# Building a minibinder against a PadR-like transcriptional regulator

The target is a PadR-like family transcriptional regulator from Clostridia, and the sequence used here may be a single domain of it. PadR-type proteins are DNA-binding regulators with a winged-helix fold. Every structure and every outcome described below comes from computation; nothing was measured at the bench, so whether any of these designs really binds is unknown.

Target sequence: MTREPDAHLHVGPVSERLIQAQLLLLLAEKPAHGYELIQRLNEADFADGEVDVATVYRNLRRMDQEGLLDSRWEAGPAGPARRLYTLTPRGRQVLQAWAVEVQQQMERLENFLRRYRVYAGTPDAAKTKADSSKR

Starting binder, a minibinder of 76 residues: SSDEELAEIAREALSSLFIQLDKAETEEELRELIKAAKALLKRIEDNPGLKEYVDIAEDFLSDAKHKLKLIRKRNQ

Predicted complex (target, then binder):
């Protein structure tokens, strides 16, 4: 499956694809109910700003339909009943695929920075810097 | 666009509804949430550009109704 290239132009908020990977990771660490997941996403420092609650539940619905998670109602003796989400074996396999993809993206970003640092140390980059200072 | 504005309204409403559902402990709270979700559905159900929000609102209703059943059983 090939990556969609057009997502490259959006700097900032976490994309819906990345939210799925983050939810998979958090559920692999510990089963959770939906509001708890939102709190953990906001605390995880995966992206700038707060996560959109409706977007999280939309992703949970898609993941459930794809068999990536199970859910059941969990009722405490005195507390409110809440839907508990757990990761399925298929969900763990998809998380592994996401880890490969994230690693590849990191390597591509590292290559970009390596090449930029070479350029930034060249006479052409020094000339651009000196021209900006005189202006 | 009007579709983009309605989508924002739906997103904000659903976010509030899910937060409240998580914390709801009484039949009255759940009945109000179900009423609000049905009102949202009525507002967006005829817009094909908002189908995913319609689906999410229906999922919310299913969960809210199930939670209401659980609370009714505990209160008997």
């Amino acid at each position: 499956m090939t990556r969609e290239p057009d997502a490259h132009l959006h700097v900032g908020p976490v994309s819906e694809r990345l939210i799925q990977a983050q939810l998979l990771l958090l559920l692999a660490e510990k089963p959770a109910h939906g509001y708890e997941l939102i709190q953990r996403l906001n605390e995880a420092d995966f992206a700038d700003g707060e996560v959109d609650v409706a977007t999280v539940y939309r992703n949970l619905r898609r993941m459930d339909q794809e068999g990536l998670l199970d859910s059941r109602w969990e009722a405490g003796p005195a507390g409110p009943a809440r839907r508990l989400y757990t990761l399925t074996p298929r969900g763990r396999q998809v998380l592994q695929a996401w880890a490969v993809e994230v690693q590849q993206q990191m390597e591509r970003l590292e290559n970009f920075l390596r090449r930029y640092r070479v350029y930034a140390g060249t006479p052409d980059a020094a000339k651009t810097k000196a021209d900006s200072s005189k202006r | 666009s009007s579709d983009e504005e309605l989508a924002e309204i739906a997103r904000e409403a659903l976010s509030s509804l899910f937060i409240q559902l998580d914390k709801a402990e009484t039949e009255e709270e759940l009945r109000e949430l179900i009423k609000a979700a049905k009102a949202l559905l009525k507002r967006i159900e005829d817009n094909p550009g908002l189908k995913e929000y319609v689906d999410i609102a229906e999922d919310f209703l299913s969960d809210a109704k199930h939670k209401l059943k659980l609370i009714r059983k505990r209160n008997q």

The site on the target combines helix, strand and loop. Helical residues supply G34, Y35, V53, A54, Y57, R58 and R61; strands supply W73, R82, R83 and Y85; loops supply H33, D52, A75, G79, P80 and A81. Its character is mixed: exposed aromatic rings, several arginines, and small or backbone-rich stretches between them.

The starting binder meets this surface with two helices. On helix 1, R11 pairs with the target's D52, S15 sits by V53 and A54, F18 covers Y57, I19 lies against Y35 and V53, and D22 pairs with R82. On helix 3, E52, D55, I56 and D59 face the target's R58, R61 and R62, while D63, H66, K67 and L70 gather around W73, R83 and A81. Each step below applies its substitutions to the reference, meaning the best design so far.

## Step 1: E52I and H66E

Both substitutions are on helix 3. E52 lies against the target's R58 and forms a salt bridge with R62; H66 stacks on W73 and hydrogen-bonds to it. In our computational screen, E52I with H66E is predicted to leave binding about unchanged, and the reference stays as it is. I52 still touches R58 but gives up the charge pair, whereas E66 keeps W73 and adds a salt bridge with R83. A plausible reading is that one ionic contact offsets the other.

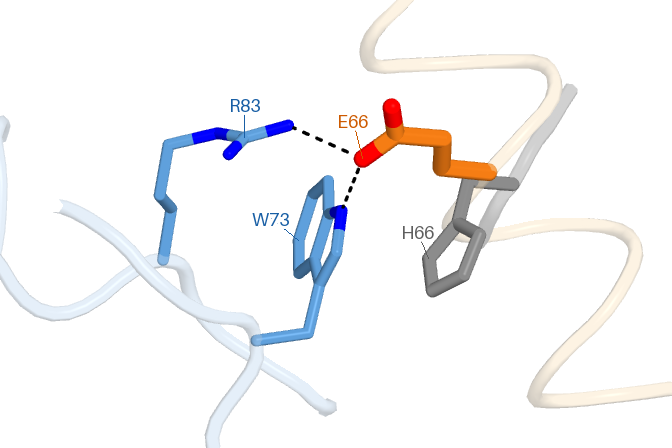
Close-up of H66E near the target's W73 and R83, with the old side chain in gray, the new one in orange and the target's residues in blue. Only one of the repeated predictions is pictured each time, with dashes for its possible hydrogen bonds; the text follows the consensus of the predictions, so the two can differ.

## Step 2: F18D and I56G

F18, on helix 1, covers the target's Y57. I56, on helix 3, rests on R58. Predicted binding after F18D and I56G is far worse than that of the reference, which is kept. The model finds no reliable placement for this variant, so there are no new contacts to read. The likely cause is the loss of two hydrophobic side chains at once, one replaced by a charge and the other by nothing.

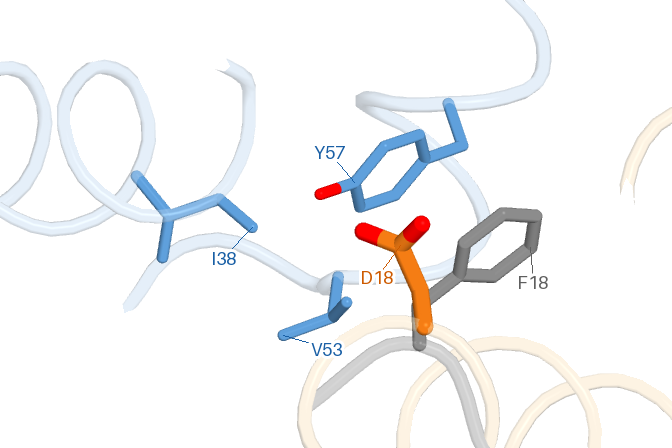
Close-up of F18D, laid onto the earlier design's pose, with the target's I38, V53 and Y57.

## Step 3: S15V and E52V

S15 nestles against the target's V53, its side chain hydrogen-bonding to the backbone of A54. E52 again supplies the contact with R58 and the salt bridge with R62. So, the S15V and E52V variant versus the reference: it is predicted to bind far more weakly, and neither change is carried forward. The predicted complex is too uncertain to show what replaces the old contacts. Valine can't make the hydrogen bond or the salt bridge, which may be part of the cost.

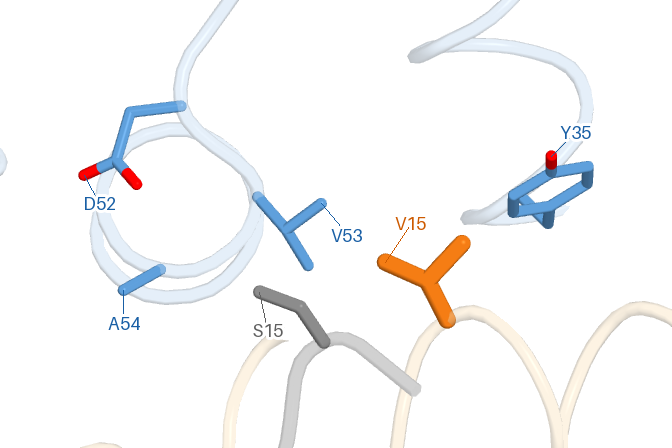
Close-up of S15V near the target's Y35, D52, V53 and A54.

## Step 4: R11N, I19T and I56M

R11 forms a salt bridge with the target's D52, I19 lies against Y35 and V53, and I56 rests on R58. With R11N, I19T and I56M in place, the binder's predicted grip on the target is much looser than before, and the reference stands. No dependable pose emerges. Asparagine carries no charge to pair with D52, and threonine is less hydrophobic than isoleucine beside Y35 and V53; either could contribute, and the step can't separate them.

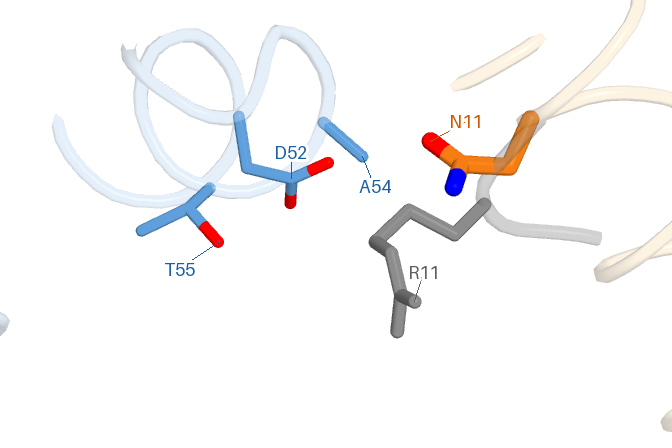
Close-up of R11N near the target's D52, A54 and T55.

## Step 5: S15Y and E52Q

The same two positions as in step 3 change again: S15, beside the target's V53 and A54, and E52, paired with R62. Evaluated with S15Y and E52Q, this binder is predicted to bind far more weakly than the reference, which remains in place. Once more the modelling gives no trustworthy arrangement. Tyrosine is much bulkier than serine, so crowding at V53 and A54 is a reasonable suspicion, though the lost charge at position 52 may also matter.

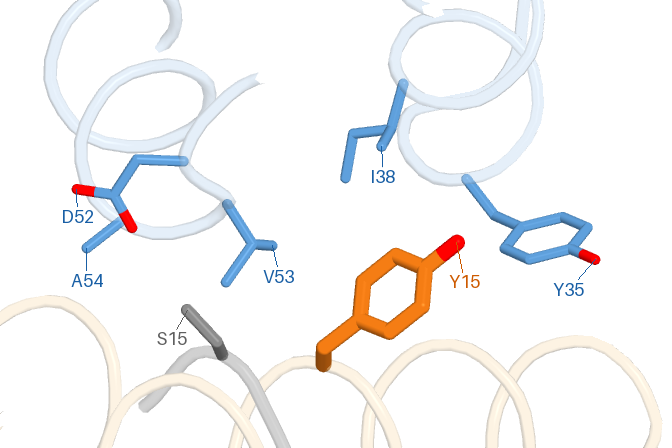
Close-up of S15Y near the target's Y35, I38, D52, V53 and A54.

## Step 6: E25K and R74G

These positions lie at the edge of the interface. E25, in a binder loop, comes only loosely near the target's P80, and R74, late in helix 3, is similarly close to G79. In our computational screen, E25K with R74G is predicted to weaken binding severely, so the reference is unchanged. The variant has no well-defined pose, and such slight starting contacts don't explain so large a drop.

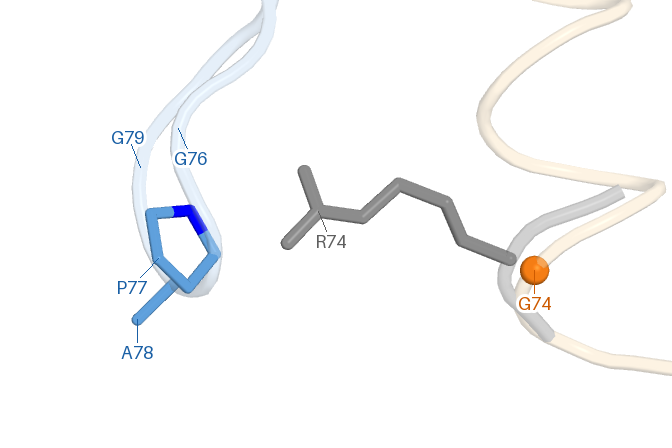
Close-up of R74G, laid onto the earlier design's pose, with the target's G76, P77, A78 and G79.

## Step 7: H66E, L70F and I71V

All three substitutions are near the end of helix 3. H66 stacks on and hydrogen-bonds to the target's W73, L70 also lies against W73, and I71 has no steady target contact. Predicted binding after H66E, L70F and I71V is better than that of the reference, and all three are carried forward. F70 now reaches W73, E74, A75 and A81, while E66 pairs with R83. The larger aromatic surface and the new charge pair probably both help, even though E52 loses its contacts with R58 and R62.

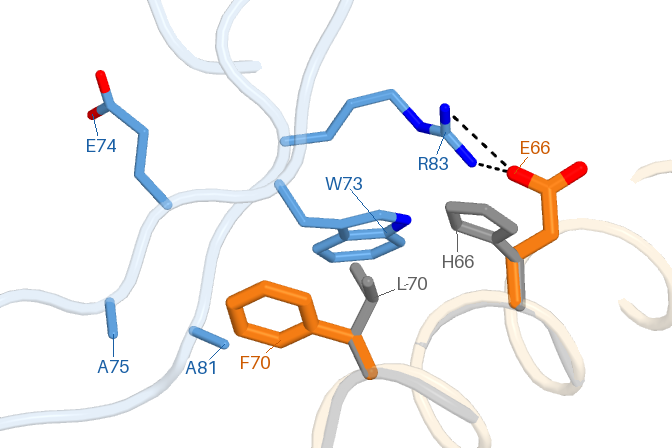
Close-up of L70F and H66E, with the old binder laid onto the new pose, near the target's W73, E74, A75, A81 and R83.

## Step 8: D22I and K23Q

D22, on helix 1, touches the target's Y35 and R82 and forms a salt bridge with R82. Its neighbor K23 makes only a glancing approach to P80. So, the D22I and K23Q variant versus the reference: it is predicted to bind more weakly, and the reference is retained. I22 touches Y35 and Y57 but can't pair with R82, and Q23 is as peripheral as the lysine was. The missing negative charge is the likeliest cause.

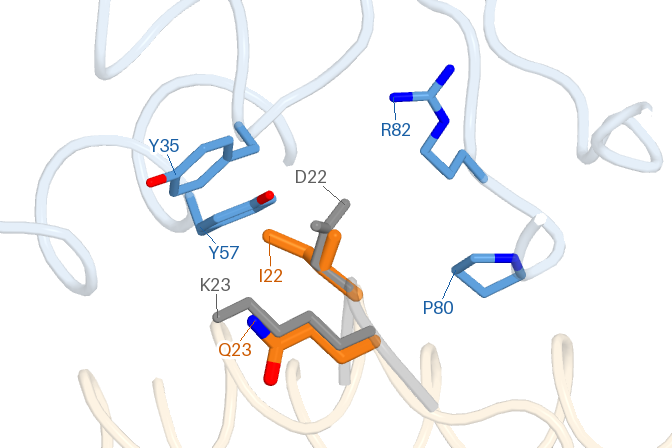
Close-up of D22I and K23Q near the target's Y35, Y57, P80 and R82.

## Step 9: E25A and F70Q

In the current reference, E25 rests on the target's G79 and P80, and F70 spreads over W73, E74, A75 and A81. With E25A and F70Q, the binder's predicted grip on the target is far looser than before, so both changes are dropped. Neither A25 nor Q70 keeps a steady contact with the target. Exchanging an aromatic ring for a polar side chain beside W73 probably accounts for much of this, but the loss at position 25 came with it.

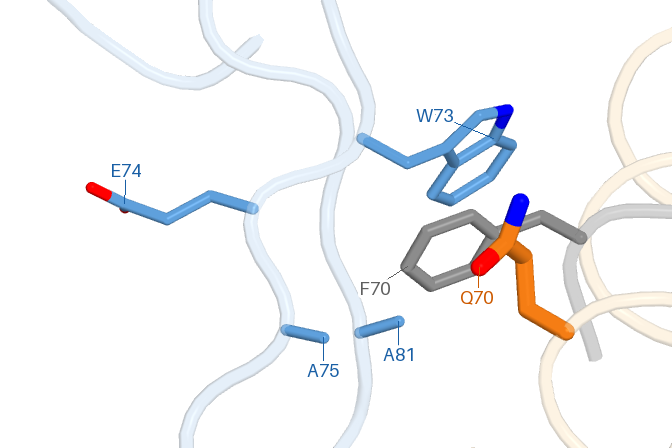
Close-up of F70Q near the target's W73, E74, A75 and A81.

## Step 10: D22E and D63E

Each substitution lengthens an acidic side chain. D22 contacts the target's Y35 and pairs with R82; D63 pairs with R61 and R83. Evaluated with D22E and D63E, this binder is predicted to bind more strongly than the reference, and it becomes the new one. E22 keeps R82 and adds a hydrogen bond to Y57, while E63 keeps R83, gives up R61 and touches W73. The extra reach at unchanged charge is a plausible reason.

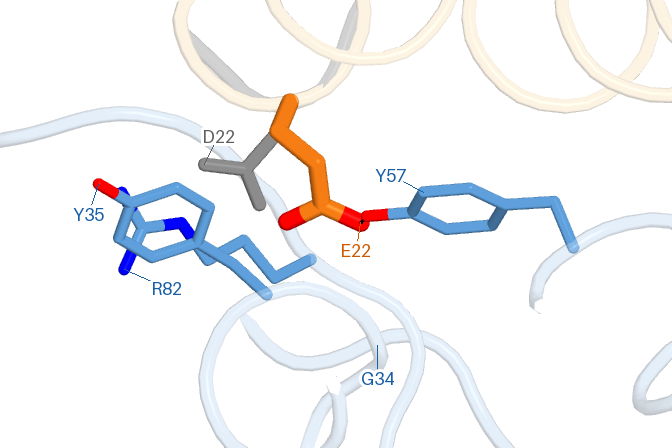
Close-up of D22E near the target's G34, Y35, Y57 and R82.

## Step 11: K67Y and F70L

K67 lies along the target's W73 and A81, its side chain hydrogen-bonding to the backbone of A81. F70 covers W73, A75 and A81. In our computational screen, K67Y with F70L is predicted to weaken binding greatly, and the reference holds. Y67 still touches W73 and A81 but loses the hydrogen bond, and L70 retains only W73. Reduced contact and a lost polar interaction fit the result, without showing which counts more.

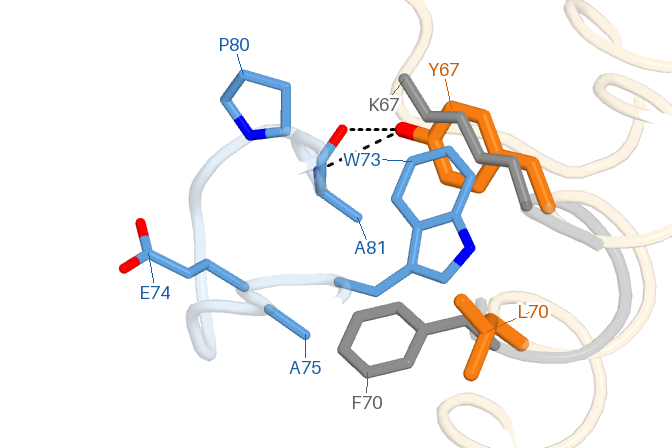
Close-up of K67Y and F70L near the target's W73, E74, A75, P80 and A81.

## Step 12: S15G, F18Y and D55K

S15 touches the target's V53 and hydrogen-bonds to D52 and to the backbone of A54. F18 covers Y57, and D55 is loosely near R58. Predicted binding after S15G, F18Y and D55K is about on par with that of the reference, which is kept. G15 is left with only faint contact at V53 and A54, Y18 still covers Y57, and K55 places a positive charge close to R58. The contacts alone would suggest a loss, so they don't fully explain this parity.

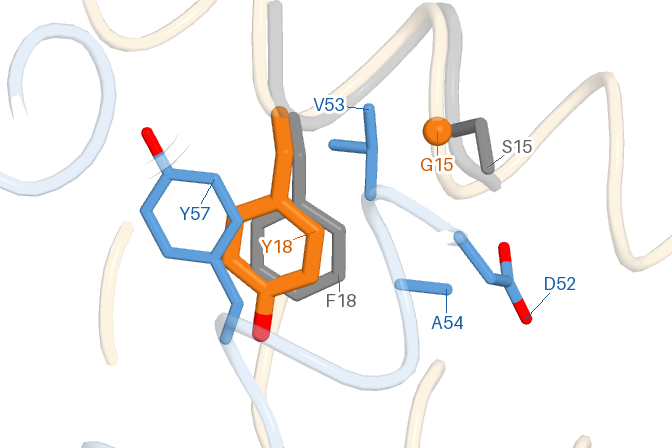
Close-up of S15G and F18Y near the target's D52, V53, A54 and Y57.

## Step 13: E25Y and K67L

E25 rests on the target's G79 and P80; K67 spans W73 and A81 and hydrogen-bonds to the A81 backbone. So, the E25Y and K67L variant versus the reference: it is predicted to bind far more weakly, and neither substitution is kept. Y25 and L67 preserve the old packing, but L67 can't form the hydrogen bond, and E22 loses its salt bridge with R82. Those polar losses are the most likely explanation.

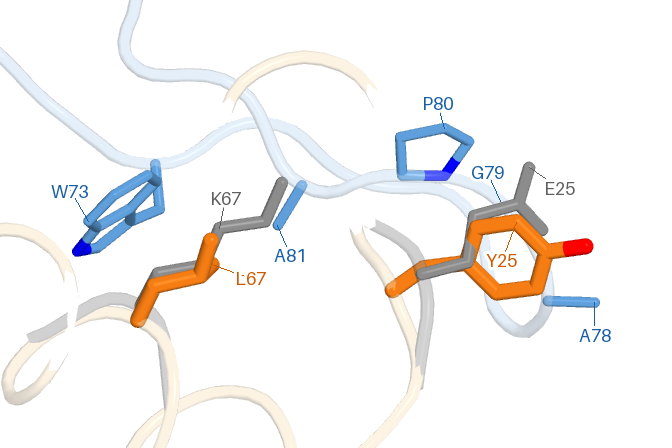
Close-up of E25Y and K67L near the target's W73, A78, G79, P80 and A81.

## Step 14: S15G and K23F

S15 hydrogen-bonds to the target's D52 and the A54 backbone and touches V53, while K23 only skirts P80. With S15G and K23F, the binder's predicted grip on the target is tighter than before, and both are carried forward. G15 gives up the serine's hydrogen bonds. F23 settles against Y35, I19 now touches Y35 too, and E22 hydrogen-bonds to the Y35 backbone. Aromatic contact at Y35 probably outweighs what is lost at position 15.

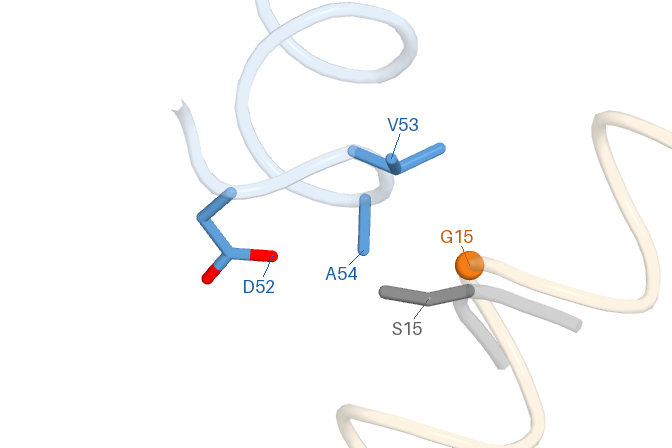
Close-up of S15G near the target's D52, V53 and A54.

## Step 15: F18L, I56F and K67R

F18 covers the target's Y57, I56 rests on R58, and K67 spans W73 and A81 with its hydrogen bond to the A81 backbone. Evaluated with F18L, I56F and K67R, this binder is predicted to bind far more weakly than the reference, which stays. L18 still touches Y57, and F56 reaches A54, Y57, R58 and R61. R67 keeps its hydrogen bond but loses its packing on A81, and E22 loses its contacts with G34 and the Y35 backbone. More contact at position 56 evidently doesn't compensate in the model.

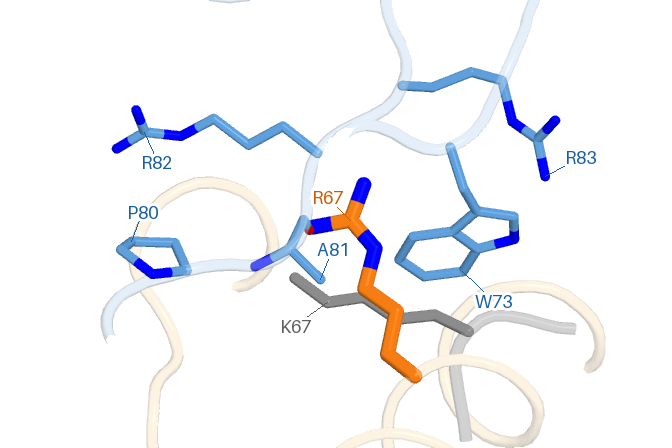
Close-up of K67R near the target's W73, P80, A81, R82 and R83.

## Step 16: F23E and E25F

F23 lies against the target's Y35, and E25 rests on G79 and P80. In our computational screen, F23E with E25F is predicted to weaken binding, so the reference is unchanged. E23 only hovers near P80 and R82, F25 keeps both of the old loop contacts, and E22 loses its hydrogen bond to the Y35 backbone. Losing the aromatic contact at Y35 is the likeliest reason.

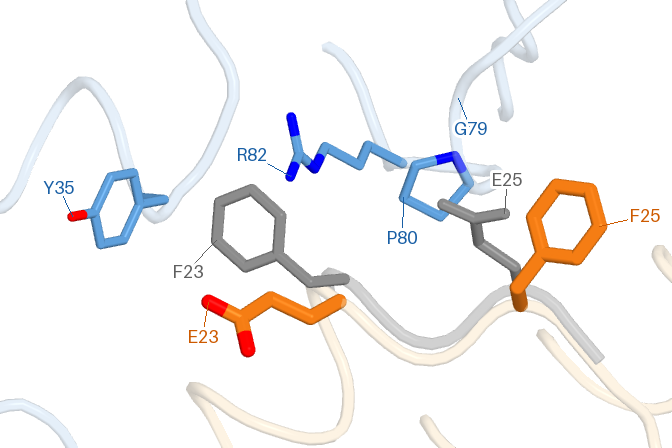
Close-up of E25F and F23E near the target's Y35, G79, P80 and R82.

## Step 17: I56Q and F70W

I56 rests on the target's R58, and F70 lies against W73 and A81. Predicted binding after I56Q and F70W is about on par with that of the reference, which is retained. Q56 hydrogen-bonds to R58 and to the A54 backbone, and W70 covers W73, A75 and A81. A polar side chain at 56 and a different aromatic at 70 both seem compatible with the site, though the added contacts bring no predicted gain.

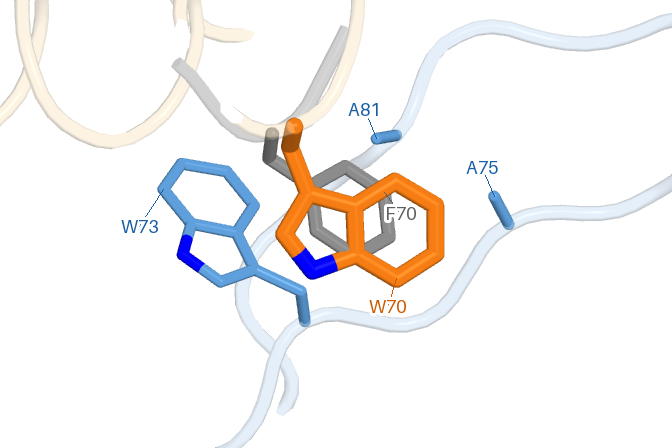
Close-up of F70W near the target's W73, A75 and A81.

## Step 18: F23Q and K67R

F23 again supplies the contact with the target's Y35, and K67 the packing on W73 and A81 plus the hydrogen bond to the A81 backbone. So, the F23Q and K67R variant versus the reference: it is predicted to bind far more weakly, and neither change is adopted. Q23 no longer reaches Y35, and R67 keeps the hydrogen bond but not the A81 packing. Both losses probably contribute.

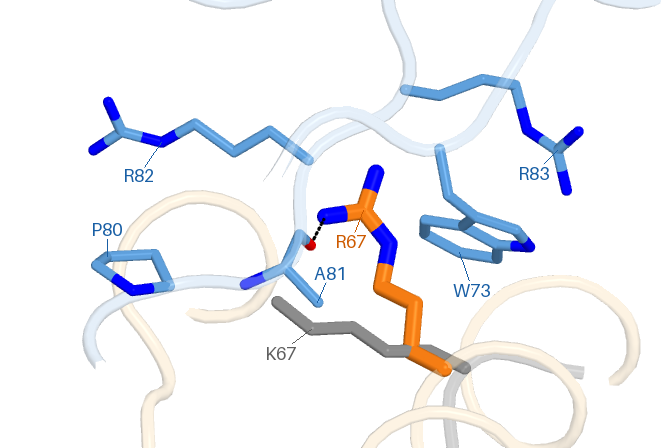
Close-up of K67R near the target's W73, P80, A81, R82 and R83.

## Step 19: I56T and S62D

I56 rests on the target's R58, and S62 sits at the margin near R61. With I56T and S62D, the binder's predicted grip on the target is tighter than before, and both substitutions are carried forward. T56 stays against R58 and adds a hydrogen bond to it, F18 now touches A54 as well, and D62 remains marginal. D59 loses its salt bridge with R61. The polar contact with R58 is a reasonable explanation, but the added negative charge at 62 can't be excluded.

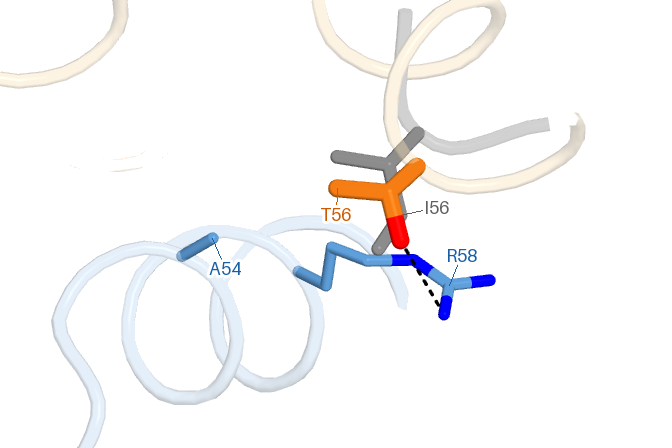
Close-up of I56T near the target's A54 and R58.

## The final design

The design from step 19 is the overall best, predicted to bind far better than the starting binder. It carries S15G, D22E, K23F, I56T, S62D, D63E, H66E, L70F and I71V.

Final binder: SSDEELAEIAREALGSLFIQLEFAETEEELRELIKAAKALLKRIEDNPGLKEYVDTAEDFLDEAKEKLKFVRKRNQ

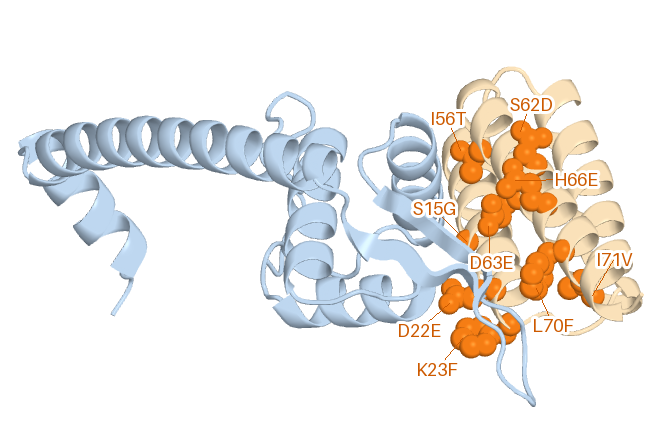
The whole final complex, with the target in pale blue, the binder in pale orange, and the side chains that differ from the start as orange spheres.

## What this target wants from a binder

The predictions favor a binder that matches the site's mixed character, with aromatic side chains over its rings and acidic ones facing its arginines. Substitutions always came in groups, so each lesson below is an inference about a position, not an isolated effect.

On helix 1, position 22 favors an acid that can reach the target's R82: glutamate appears in a better design, isoleucine in a worse one. Position 23 favors phenylalanine against Y35; glutamate and glutamine there both accompany losses. Position 18 seems to want a ring over Y57, since tyrosine is tolerated, while leucine and aspartate appear in much weaker variants. Position 15 accepts glycine, but valine and tyrosine coincide with large losses, so a small residue looks safest beside V53 and A54. R11 and I19 are best left alone, on the evidence of a single combined step.

On helix 3, position 70 favors a large aromatic against W73 and A81: phenylalanine and tryptophan do well, leucine and glutamine poorly. K67 deserves particular care. Tyrosine, leucine and arginine each lose either its hydrogen bond to the A81 backbone or its packing on A81, and every variant carrying one is predicted to be far weaker. Glutamates at 63 and 66 suit the arginines R61 and R83. At 56, threonine and glutamine, which can hydrogen-bond to R58, fare better than glycine, methionine or phenylalanine.

Position 25 calls for caution. Lysine, alanine, tyrosine and phenylalanine all appear in weaker variants, even where contact with G79 and P80 survives, so keeping the glutamate is prudent although the contacts don't say why. Above all, the predictions advise against trading aromatic contact for polarity at 23 or 70, adding bulk at 15, or removing the acid at 22.